# Minibinder Design Notebook: DUF2817 Domain-Containing Protein

The target was a DUF2817 domain-containing protein from Alphaproteobacteria.

Target sequence: MDVPGFFSATYAEARTRFLECCMKRDIRVENHLNERAKGADGEDLYMDVARIGPQEASRLLVISSGTHGGEGFCGSGIQVGLLETEAFQNLPADTAVLLIHAINPYGFSHIRRVNEDNIDLNRNFLDFTDGVPDNPAYHEVHEWLLPDDWDGPARAKADAAIQHYIEDKGLKTFQAAVTGGQHIHADGLFFGGFGPSWSNKTLRGVIAKHAKNARHLAFIDLHTGLGPYGHGEIIYVGDPEGLPRATEWYGDDVTSPEAGTSASAIVRGTIDAGIAESAPNASLTAIAIEYGTIPVLEVLNALRADNWLYIKGDVESTQGKAIKQQMRDAFYCDADDWKEMVWTRGVELINKAIAGVRRAE

Starting binder, 72 residues: DEELLSRLADAVNDDLEEDGSFSSDFFLAIFSVTTDDDDGDTTYTILIFSRRKAVKYTIDDDGDITKTTEDN

Predicted complex (target, then binder):
């Protein structure tokens, strides 16, 4: 088995492999075109959806890649490998699997976290008719997060201003301003949008259609960046009453970043909320798998640099190409050992998800 | 001094790897340098933010590293 061969170098290559694997196995694929943007190489962008198993299945496992764009190389490789190895050939008669490749095809192609509108999708899965979370504190710090240059005195001046703000207002005040998301500045960090994104609307339609008959829904969202190299942290997402079930399915090392967190620090608009709303008759058990890559500071620096680059910089410059390489390295290790680790962990957790959703009452 | 900043970065990465509680969706890092007006001494600072934690790390000219944490 050639595990490294499941992984791709570009979105276009990844999509081609995914579609070819499905075609060879007579798996029908829905191609949802994102008409709002083109890829980095001018290609069309799709959320491609493949269903394996009965249409009437009461138990459904959804596996997605590329929610945060450039993290999609890992999830795509795992999805391709599942198809190549025919991992779902012997599903129980009441169980189906849905592969979604990719939630954010723009971010996958451009190697960005955000979508074509600078939206962080894990702040966008809201019902916008009820308004959006308010974060007026973000307005106070926004200008410093986008300095006029990245490698010069403007960056140093902006970072010093942030430090003075923290000395005056406290570390917790700045934390609250920047991490909860905001719906005010379209050029800012953690921007949640002014309305539902293309990915939000498309995913909701896909889930509503495919989970129509499901009583039990498992969701695995494949992410990279933080944690030990090639290790897959199991992150529970969703309502607190589901955490014991996730722990039963995946083991005691399930983490919940929202457990013990104050209500003011809770992030709203995460993808699991959109899935739950689109399948209201199903019991949802949702996790993200977070695969570590490079050291944490390098990952965090790449994210801020990339946001700066698309707002203030020049993607085609020498500096821009260096930042894009940093982004790629932060979210995808093009090394055989890393690919084998993430594959092995992915298969383990997917098998646990199938067993768990089958046992769900 | 590039060596001092590098030593601080290594210590921060080691500390964060040991602490598996940070979520990927909420991390931001800010790097700054402060020079004392009186003696010219330099302090390098790394600030790390997740939705659960806000952590400040510093290294002074003597190489002494300090850490301050504010949990939510």
């Amino acid at each position: 088995m050639d595990v490294p061969g499941f992984f791709s170098a570009t979105y276009a290559e990844a999509r081609t492999r995914f579609l070819e694997c499905c075609m060879k196995r007579d798996i029908r694929v829905e191609n949802h075109l994102n008409e709002r943007a083109k890829g980095a190489d001018g290609e069309d962008l799709y959320m491609d959806v493949a269903r394996i198993g009965p249409q009437e299945a009461s138990r459904l496992l959804v596996i997605s890649s590329g929610t945060h764009g450039g993290e999609g190389f890992c999830g795509s490789g795992i999805q391709v490998g599942l198809l190549e190895t025919e991992a779902f050939q012997n599903l129980p008669a009441d169980t189906a699997v849905l592969l979604i490749h990719a939630i954010n095809p723009y971010g996958f192609s451009h190697i960005r976290r955000v979508n074509e509108d600078n939206i962080d999708l894990n702040r966008n899965f809201l019902d916008f008719t009820d308004g959006v979370p308010d974060n007026p504190a973000y307005h106070e710090v926004h200008e410093w997060l986008l300095p006029d240059d990245w490698d010069g005195p403007a960056r140093a001046k902006a970072d010093a201003a942030i430090q003075h703000y923290i000395e005056d207002k406290g570390l917790k005040t700045f934390q609250a301003a920047v991490t909860g998301g905001q719906h005010i500045h379209a050029d800012g960090l953690f921007f949640g949008g002014f309305g539902p994104s293309w990915s939000n609307k498309t995913l909701r339609g896909v889930i509503a259609k495919h989970a129509k008959n499901a009583r039990h829904l498992a969701f695995i969202d494949l992410h990279t960046g933080l944690g030990p190299y090639g290790h897959g942290e199991i992150i529970y997402v969703g309502d607190p009453e589901g955490l014991p079930r996730a722990t039963e399915w995946y083991g005691d090392d399930v983490t919940s970043p929202e457990a013990g967190t104050s209500a003011s620090a809770i992030v709203r608009g995460t993808i699991d909320a959109g899935i739950a709303e689109s399948a209201p008759n199903a019991s949802l058990t949702a996790i993200a798998i977070e695969y570590g890559t490079i050291p944490v500071l390098e990952v965090l620096n790449a994210l801020r640099a990339d946001n700066w680059l698309y707002i203030k910089g020049d993607v085609e410059s020498t500096q821009g190409k260096a930042i894009k390489q940093q982004m790629r390295d932060a979210f995808y290790c093009d090394a055989d050992d890393w690919k084998e680790m993430v594959w092995t962990r992915g298969v383990e957790l997917i098998n646990k998800a199938i067993a768990g959703v089958r046992r769900a009452e | 001094d590039e060596e001092l900043l590098s030593r601080l970065a290594d210590a921060v990465n080691d500390d964060l790897e040991e602490d598996g509680s940070f979520s990927s969706d909420f991390f931001l890092a800010i790097f700054s340098v402060t020079t004392d007006d009186d003696d010219g001494d330099t302090t390098y600072t790394i600030l790390i933010f997740s939705r659960r934690k806000a952590v400040k790390y510093t290294i002074d000219d003597d190489g002494d590293i300090t850490k301050t944490t504010e949990d939510n």

The structures and binding outcomes below all came from computational prediction; none was measured in a laboratory.

## 1. V12I/I48D

The first design joined two substitutions. Val12, on the binder's first helix, packed against the target's Leu297. Ile48, on strand 2, packed against target Leu297 and Leu300.

The V12I/I48D variant was predicted to be a far weaker binder than the incumbent, which stayed in place. The model found no dependable placement for it. Asp48 probably put a charge where the target offered greasy leucines, though the pair was never separated.

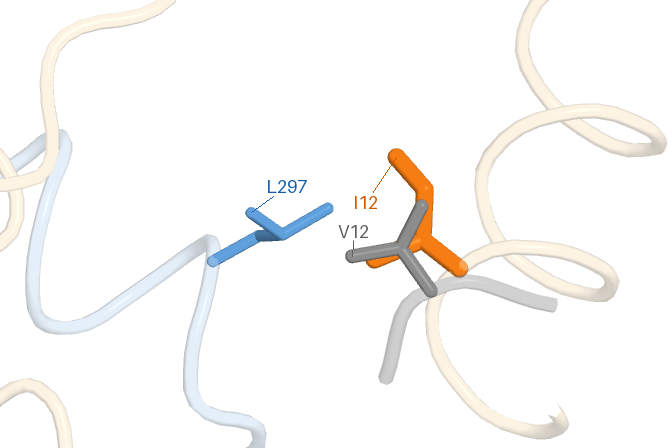
Close-up of V12I laid onto the earlier design's pose, with the old side chain in gray, the new one in orange and target Leu297 in blue. Dashes in these pictures mark polar contacts in a single prediction; the text counts only contacts that most of the models share.

## 2. F22V/F26W

Both substitutions fell in the loop before strand 1. Phe22 made only slight contact with target Glu233, and Phe26 only slight contact with target Arg123 and Thr179.

Engineered into the incumbent, F22V/F26W was predicted to tighten binding, and this design became the new incumbent. Val22 still just grazed Glu233, but Trp26 now packed against target Leu226, Val296 and Leu300. The large aromatic ring likely suited that nonpolar patch, although F22V's share remained unknown.

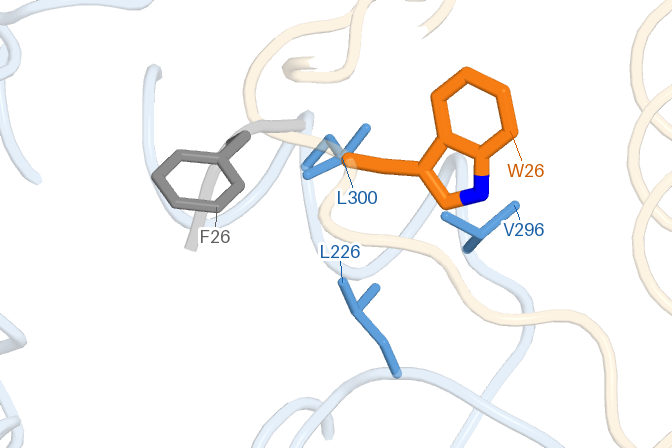
Close-up of F26W, with the old binder laid onto the new pose and target Leu226, Val296 and Leu300 drawn.

## 3. E17V/S50D

Glu17, on helix 1, had no lasting contact with the target. Ser50, on strand 2, made a hydrogen bond through its backbone to target Gln175.

As a variant of the incumbent, E17V/S50D was predicted to be a much weaker binder, and it was not carried forward. Its position on the target could not be predicted with confidence. Asp50 brought extra bulk and a negative charge to a close contact point, a possible cause, but E17V was not ruled out.

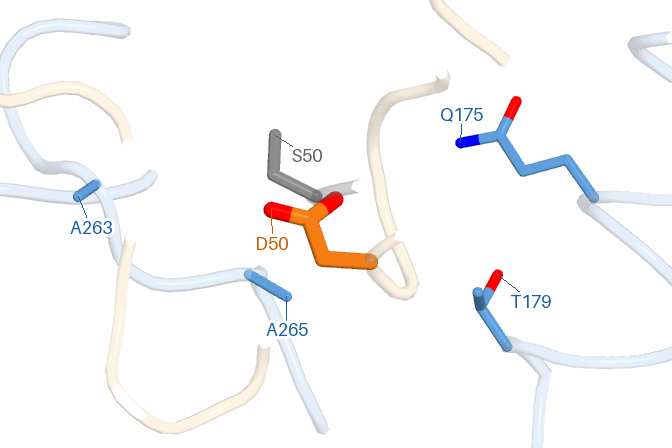
Close-up of S50D, with target Gln175, Thr179, Ala263 and Ala265 drawn.

## 4. F49L

Phe49, on strand 2, packed against the target's Leu171, Phe174 and Gln175.

The F49L variant was predicted to be a far weaker binder than the incumbent, which was kept. Leu49 held on to Phe174 and Gln175 and gained Val178 and Thr179, but lost Leu171. Elsewhere, the binder's Leu28 lost Phe174 and Val178, and Trp26 lost Val296. The smaller, non-aromatic side chain probably filled this site less well.

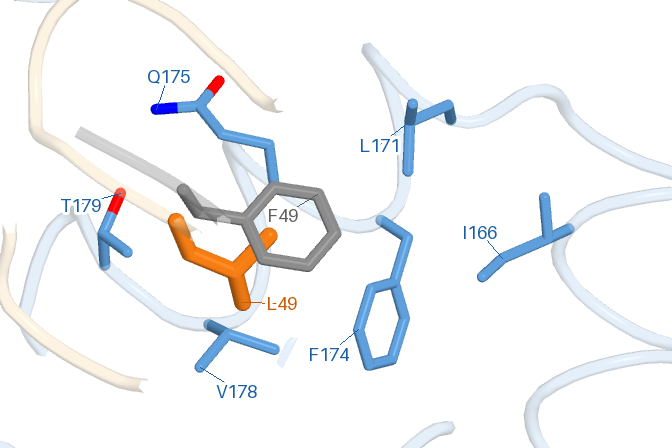
Close-up of F49L, with target Ile166, Leu171, Phe174, Gln175, Val178 and Thr179 drawn.

## 5. F27N/L28S

These neighbors sat on strand 1. Phe27 packed against target Thr179 and Phe190, and Leu28 against target Phe174 and Val178.

Engineered into the incumbent, F27N/L28S was predicted to loosen binding severely, so the incumbent stood. No trustworthy bound arrangement emerged. Two shorter, polar side chains had replaced two large nonpolar ones, which likely cost packing; the trial could not apportion the loss.

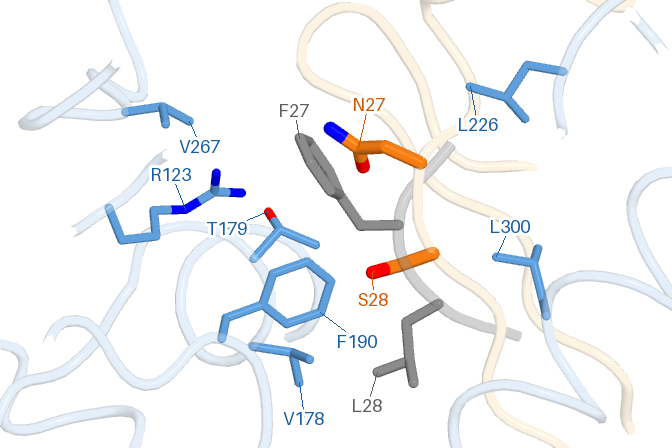
Close-up of F27N/L28S, with target Arg123, Val178, Thr179, Phe190, Leu226, Val267 and Leu300 drawn.

## 6. A29Y/K53T

Ala29, on strand 1, packed against target Leu300. Lys53, in the loop after strand 2, made a backbone hydrogen bond to target Gln175.

As a variant of the incumbent, A29Y/K53T was predicted to be a much weaker binder and was set aside. The model was unsure how it would sit on the target. Tyr29 was far bulkier than alanine and may not have fitted, but K53T could also have contributed.

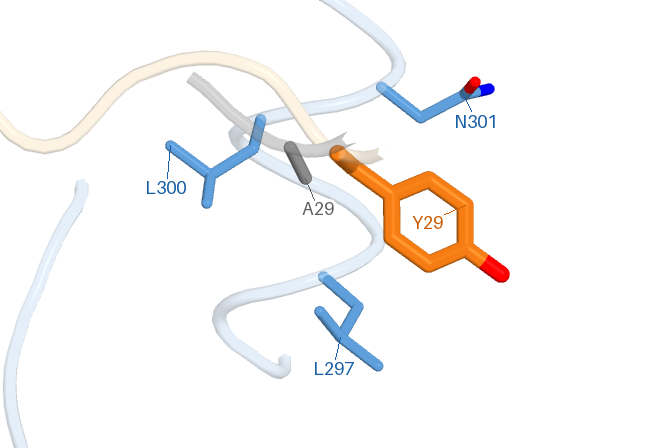
Close-up of A29Y, with target Leu297, Leu300 and Asn301 drawn.

## 7. N13Y

Asn13, on helix 1, packed against target Pro295 and Leu297, and its side chain hydrogen-bonded to the backbone of target Val296 and Leu297.

The N13Y variant was predicted to be a far weaker binder than the incumbent, which remained unchanged. Confidence in the docked structure was lost. Tyrosine was larger and lacked asparagine's amide group, so it probably could not replace those hydrogen bonds.

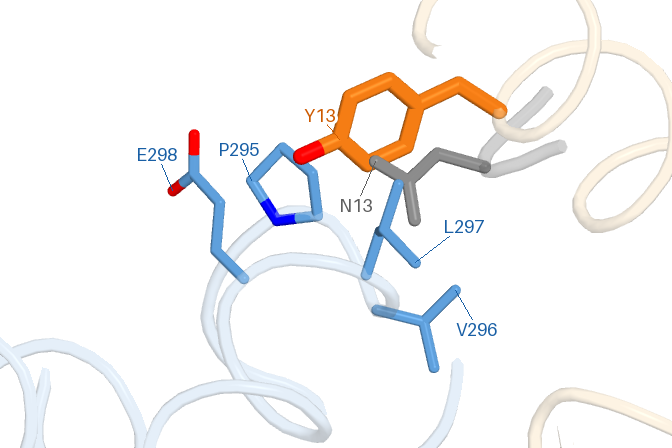
Close-up of N13Y, with target Pro295, Val296, Leu297 and Glu298 drawn.

## 8. R51P

Arg51, in the loop after strand 2, packed against target Thr179, Pro257 and Val267.

Engineered into the incumbent, R51P was predicted to leave binding about the same, and the incumbent was retained. Pro51 kept Thr179 and Val267, lost Pro257 and gained a backbone hydrogen bond to target Gln175. The surviving nonpolar contact may explain why losing the arginine cost so little.

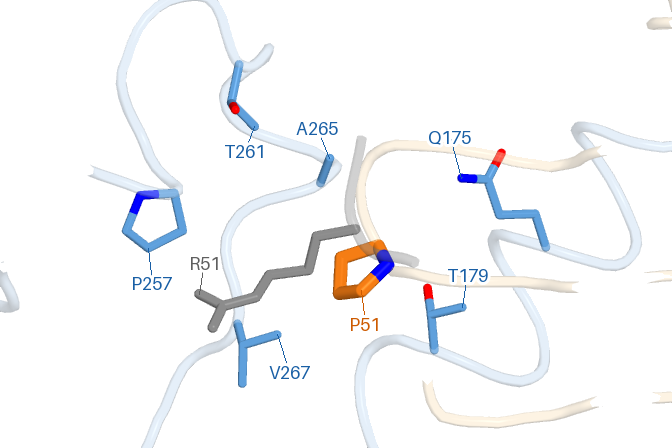
Close-up of R51P, with target Gln175, Thr179, Pro257, Thr261, Ala265 and Val267 drawn.

## 9. F27R/A54E

Phe27 again packed against target Thr179 and Phe190. Ala54, on strand 3, packed against target Leu171 and Gln175.

As a variant of the incumbent, F27R/A54E was predicted to be a much weaker binder, and it went no further. Its bound pose was too uncertain to interpret. Both substitutions placed charge at largely uncharged contacts, a likely penalty, but they were not tested apart.

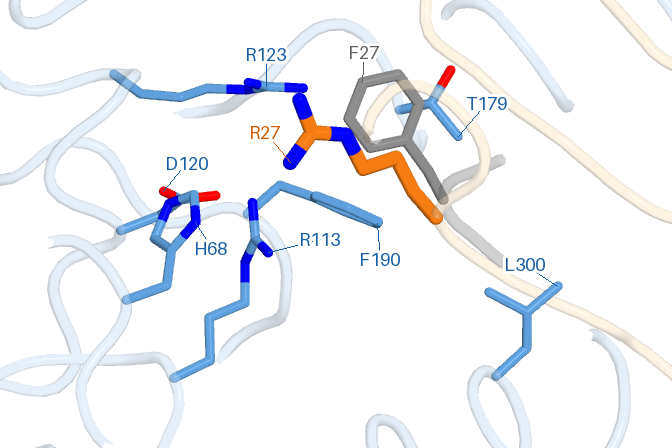
Close-up of F27R, with target His68, Arg113, Asp120, Arg123, Thr179, Phe190 and Leu300 drawn.

## 10. F27Q/S50G

Phe27 had the same contacts with target Thr179 and Phe190, and Ser50 still made its backbone hydrogen bond to target Gln175.

The F27Q/S50G variant was predicted to be a stronger binder than the incumbent and took its place. Gln27 kept both of Phe27's contacts, and Gly50 kept the backbone bond. Val22 also gained packing and a backbone hydrogen bond to target Glu233. An uncharged side chain at 27 and a minimal one at 50 were evidently compatible with the site, but the gain could not be assigned to either.

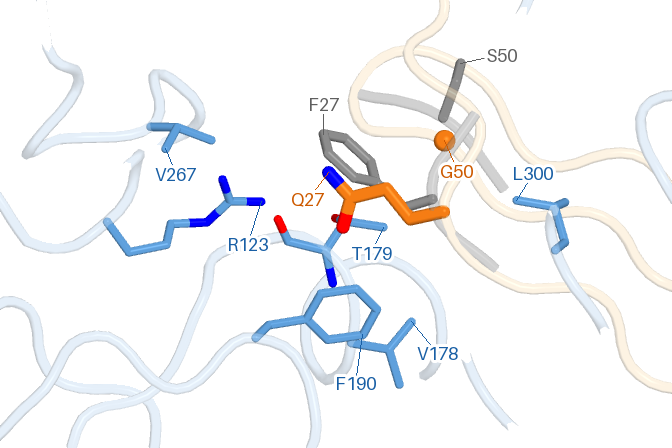
Close-up of F27Q/S50G, with target Arg123, Val178, Thr179, Phe190, Val267 and Leu300 drawn.

## 11. A29D/N72L

Ala29 packed against target Leu300. Asn72, at the binder's C-terminal end, made only passing contact with target Lys172 and Gln175.

Engineered into the incumbent, A29D/N72L was predicted to loosen binding severely, and the incumbent held. The prediction gave no reliable interface. Asp29 probably set a charge against nonpolar Leu300, though N72L clouded the reading.

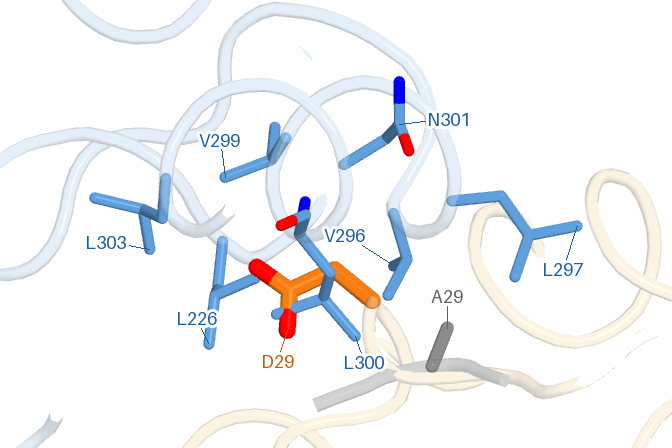
Close-up of A29D laid onto the earlier design's pose, with target Leu226, Val296, Leu297, Val299, Leu300, Asn301 and Leu303 drawn.

## 12. S32L

Ser32, on strand 1, packed against target Gln163 and hydrogen-bonded to it.

As a variant of the incumbent, S32L was predicted to be a stronger binder and became the new incumbent. The pose shifted. Leu32 packed against target Asp159 and Ile162, while helix 1 moved its contacts: Leu5 reached Leu297, and Val12 and Asn13 met Val296. Nonpolar contact with Ile162 probably outweighed the lost hydrogen bond.

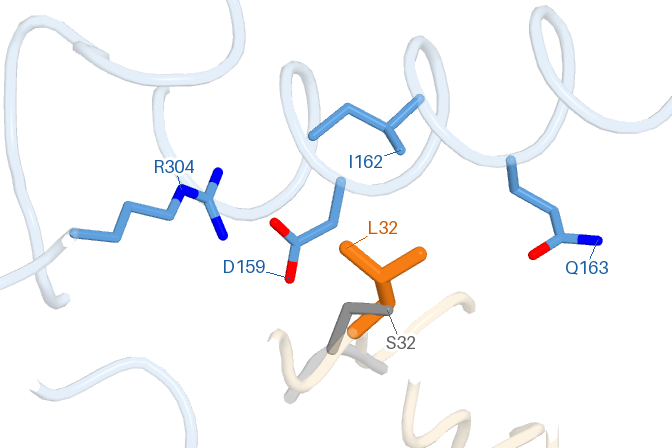
Close-up of S32L, with the old binder laid onto the new pose and target Asp159, Ile162, Gln163 and Arg304 drawn.

## 13. D37P

Asp37, in the loop after strand 1, had no lasting contact with the target.

The D37P variant was predicted to be about equal to the incumbent in binding, and the incumbent was kept. Pro37 made no steady contact either, which fits a position away from the interface.

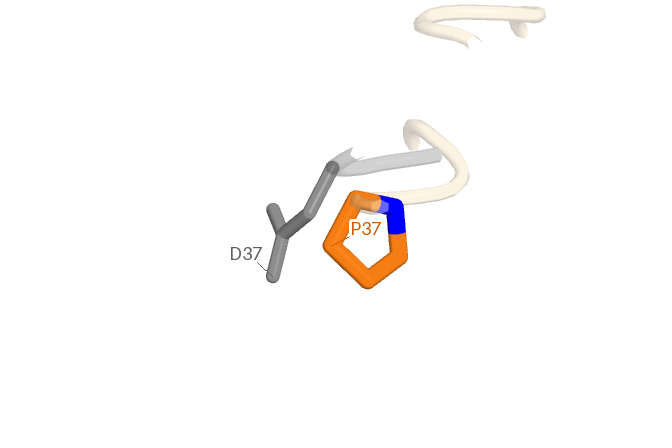
Close-up of D37P, where no target residue is close enough to be drawn.

## 14. T34V

Thr34, near the end of strand 1, packed against target Asp159 and Gln163.

Engineered into the incumbent, T34V was predicted to loosen binding severely, so it was not adopted. Val34 made a backbone hydrogen bond to Asp159, but the pose shifted, and the binder's Ser23 and Ser24 lost contacts with target Leu226 and Glu233. Valine lacked threonine's hydroxyl, likely a poorer match for polar Asp159 and Gln163.

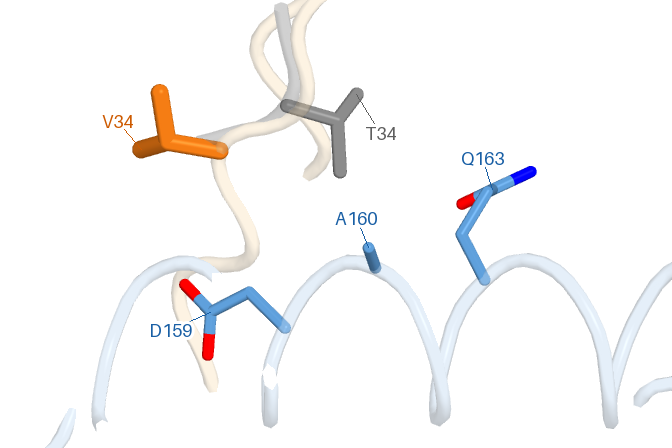
Close-up of T34V, with target Asp159, Ala160 and Gln163 drawn.

## The final design

The S32L design, which also carried F22V/F26W and F27Q/S50G, finished as the overall best. It was predicted to bind far more strongly than the starting binder, with a confident interface.

Final binder: DEELLSRLADAVNDDLEEDGSVSSDWQLAIFLVTTDDDDGDTTYTILIFGRRKAVKYTIDDDGDITKTTEDN

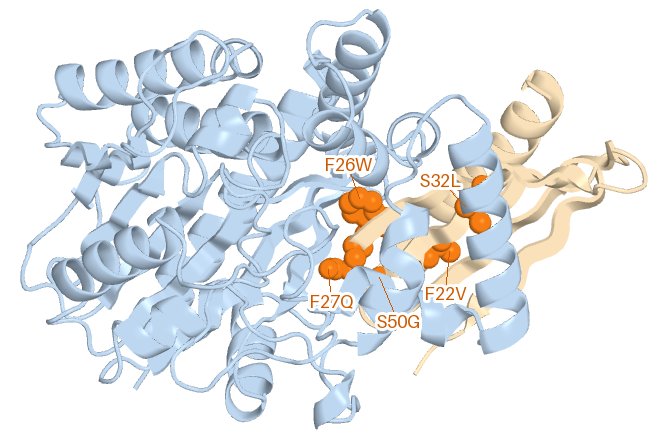
The whole final complex, with the target in pale blue, the binder in pale orange and the side chains that differ from the start as orange spheres.

## What this target wanted from a binder

The predictions favored a mostly nonpolar face with polar groups at a few set points. On strand 2, Phe49 was needed against target Leu171 and Phe174; even leucine fell well short. On strand 1, leucine at 32 suited Ile162, whereas threonine at 34 suited Asp159 and Gln163 better than valine did. On helix 1, Asn13 was favored for its side-chain hydrogen bonds to the target's backbone around Val296; tyrosine was a poor substitute.

Other lessons came from paired substitutions and were less certain. Tryptophan at 26 appeared to suit the patch around target Leu226. Position 27 accepted glutamine, while asparagine and arginine appeared only in failed pairs. Glycine at 50 was compatible with the backbone bond to Gln175; aspartate there was suspect. Alanine at 29 and 54, leucine at 28 and isoleucine at 48 seemed best left alone, with bulk at 29 and charge at 29, 48 or 54 best avoided. Positions 37 and 51 tolerated proline, so they offered freedom rather than gains.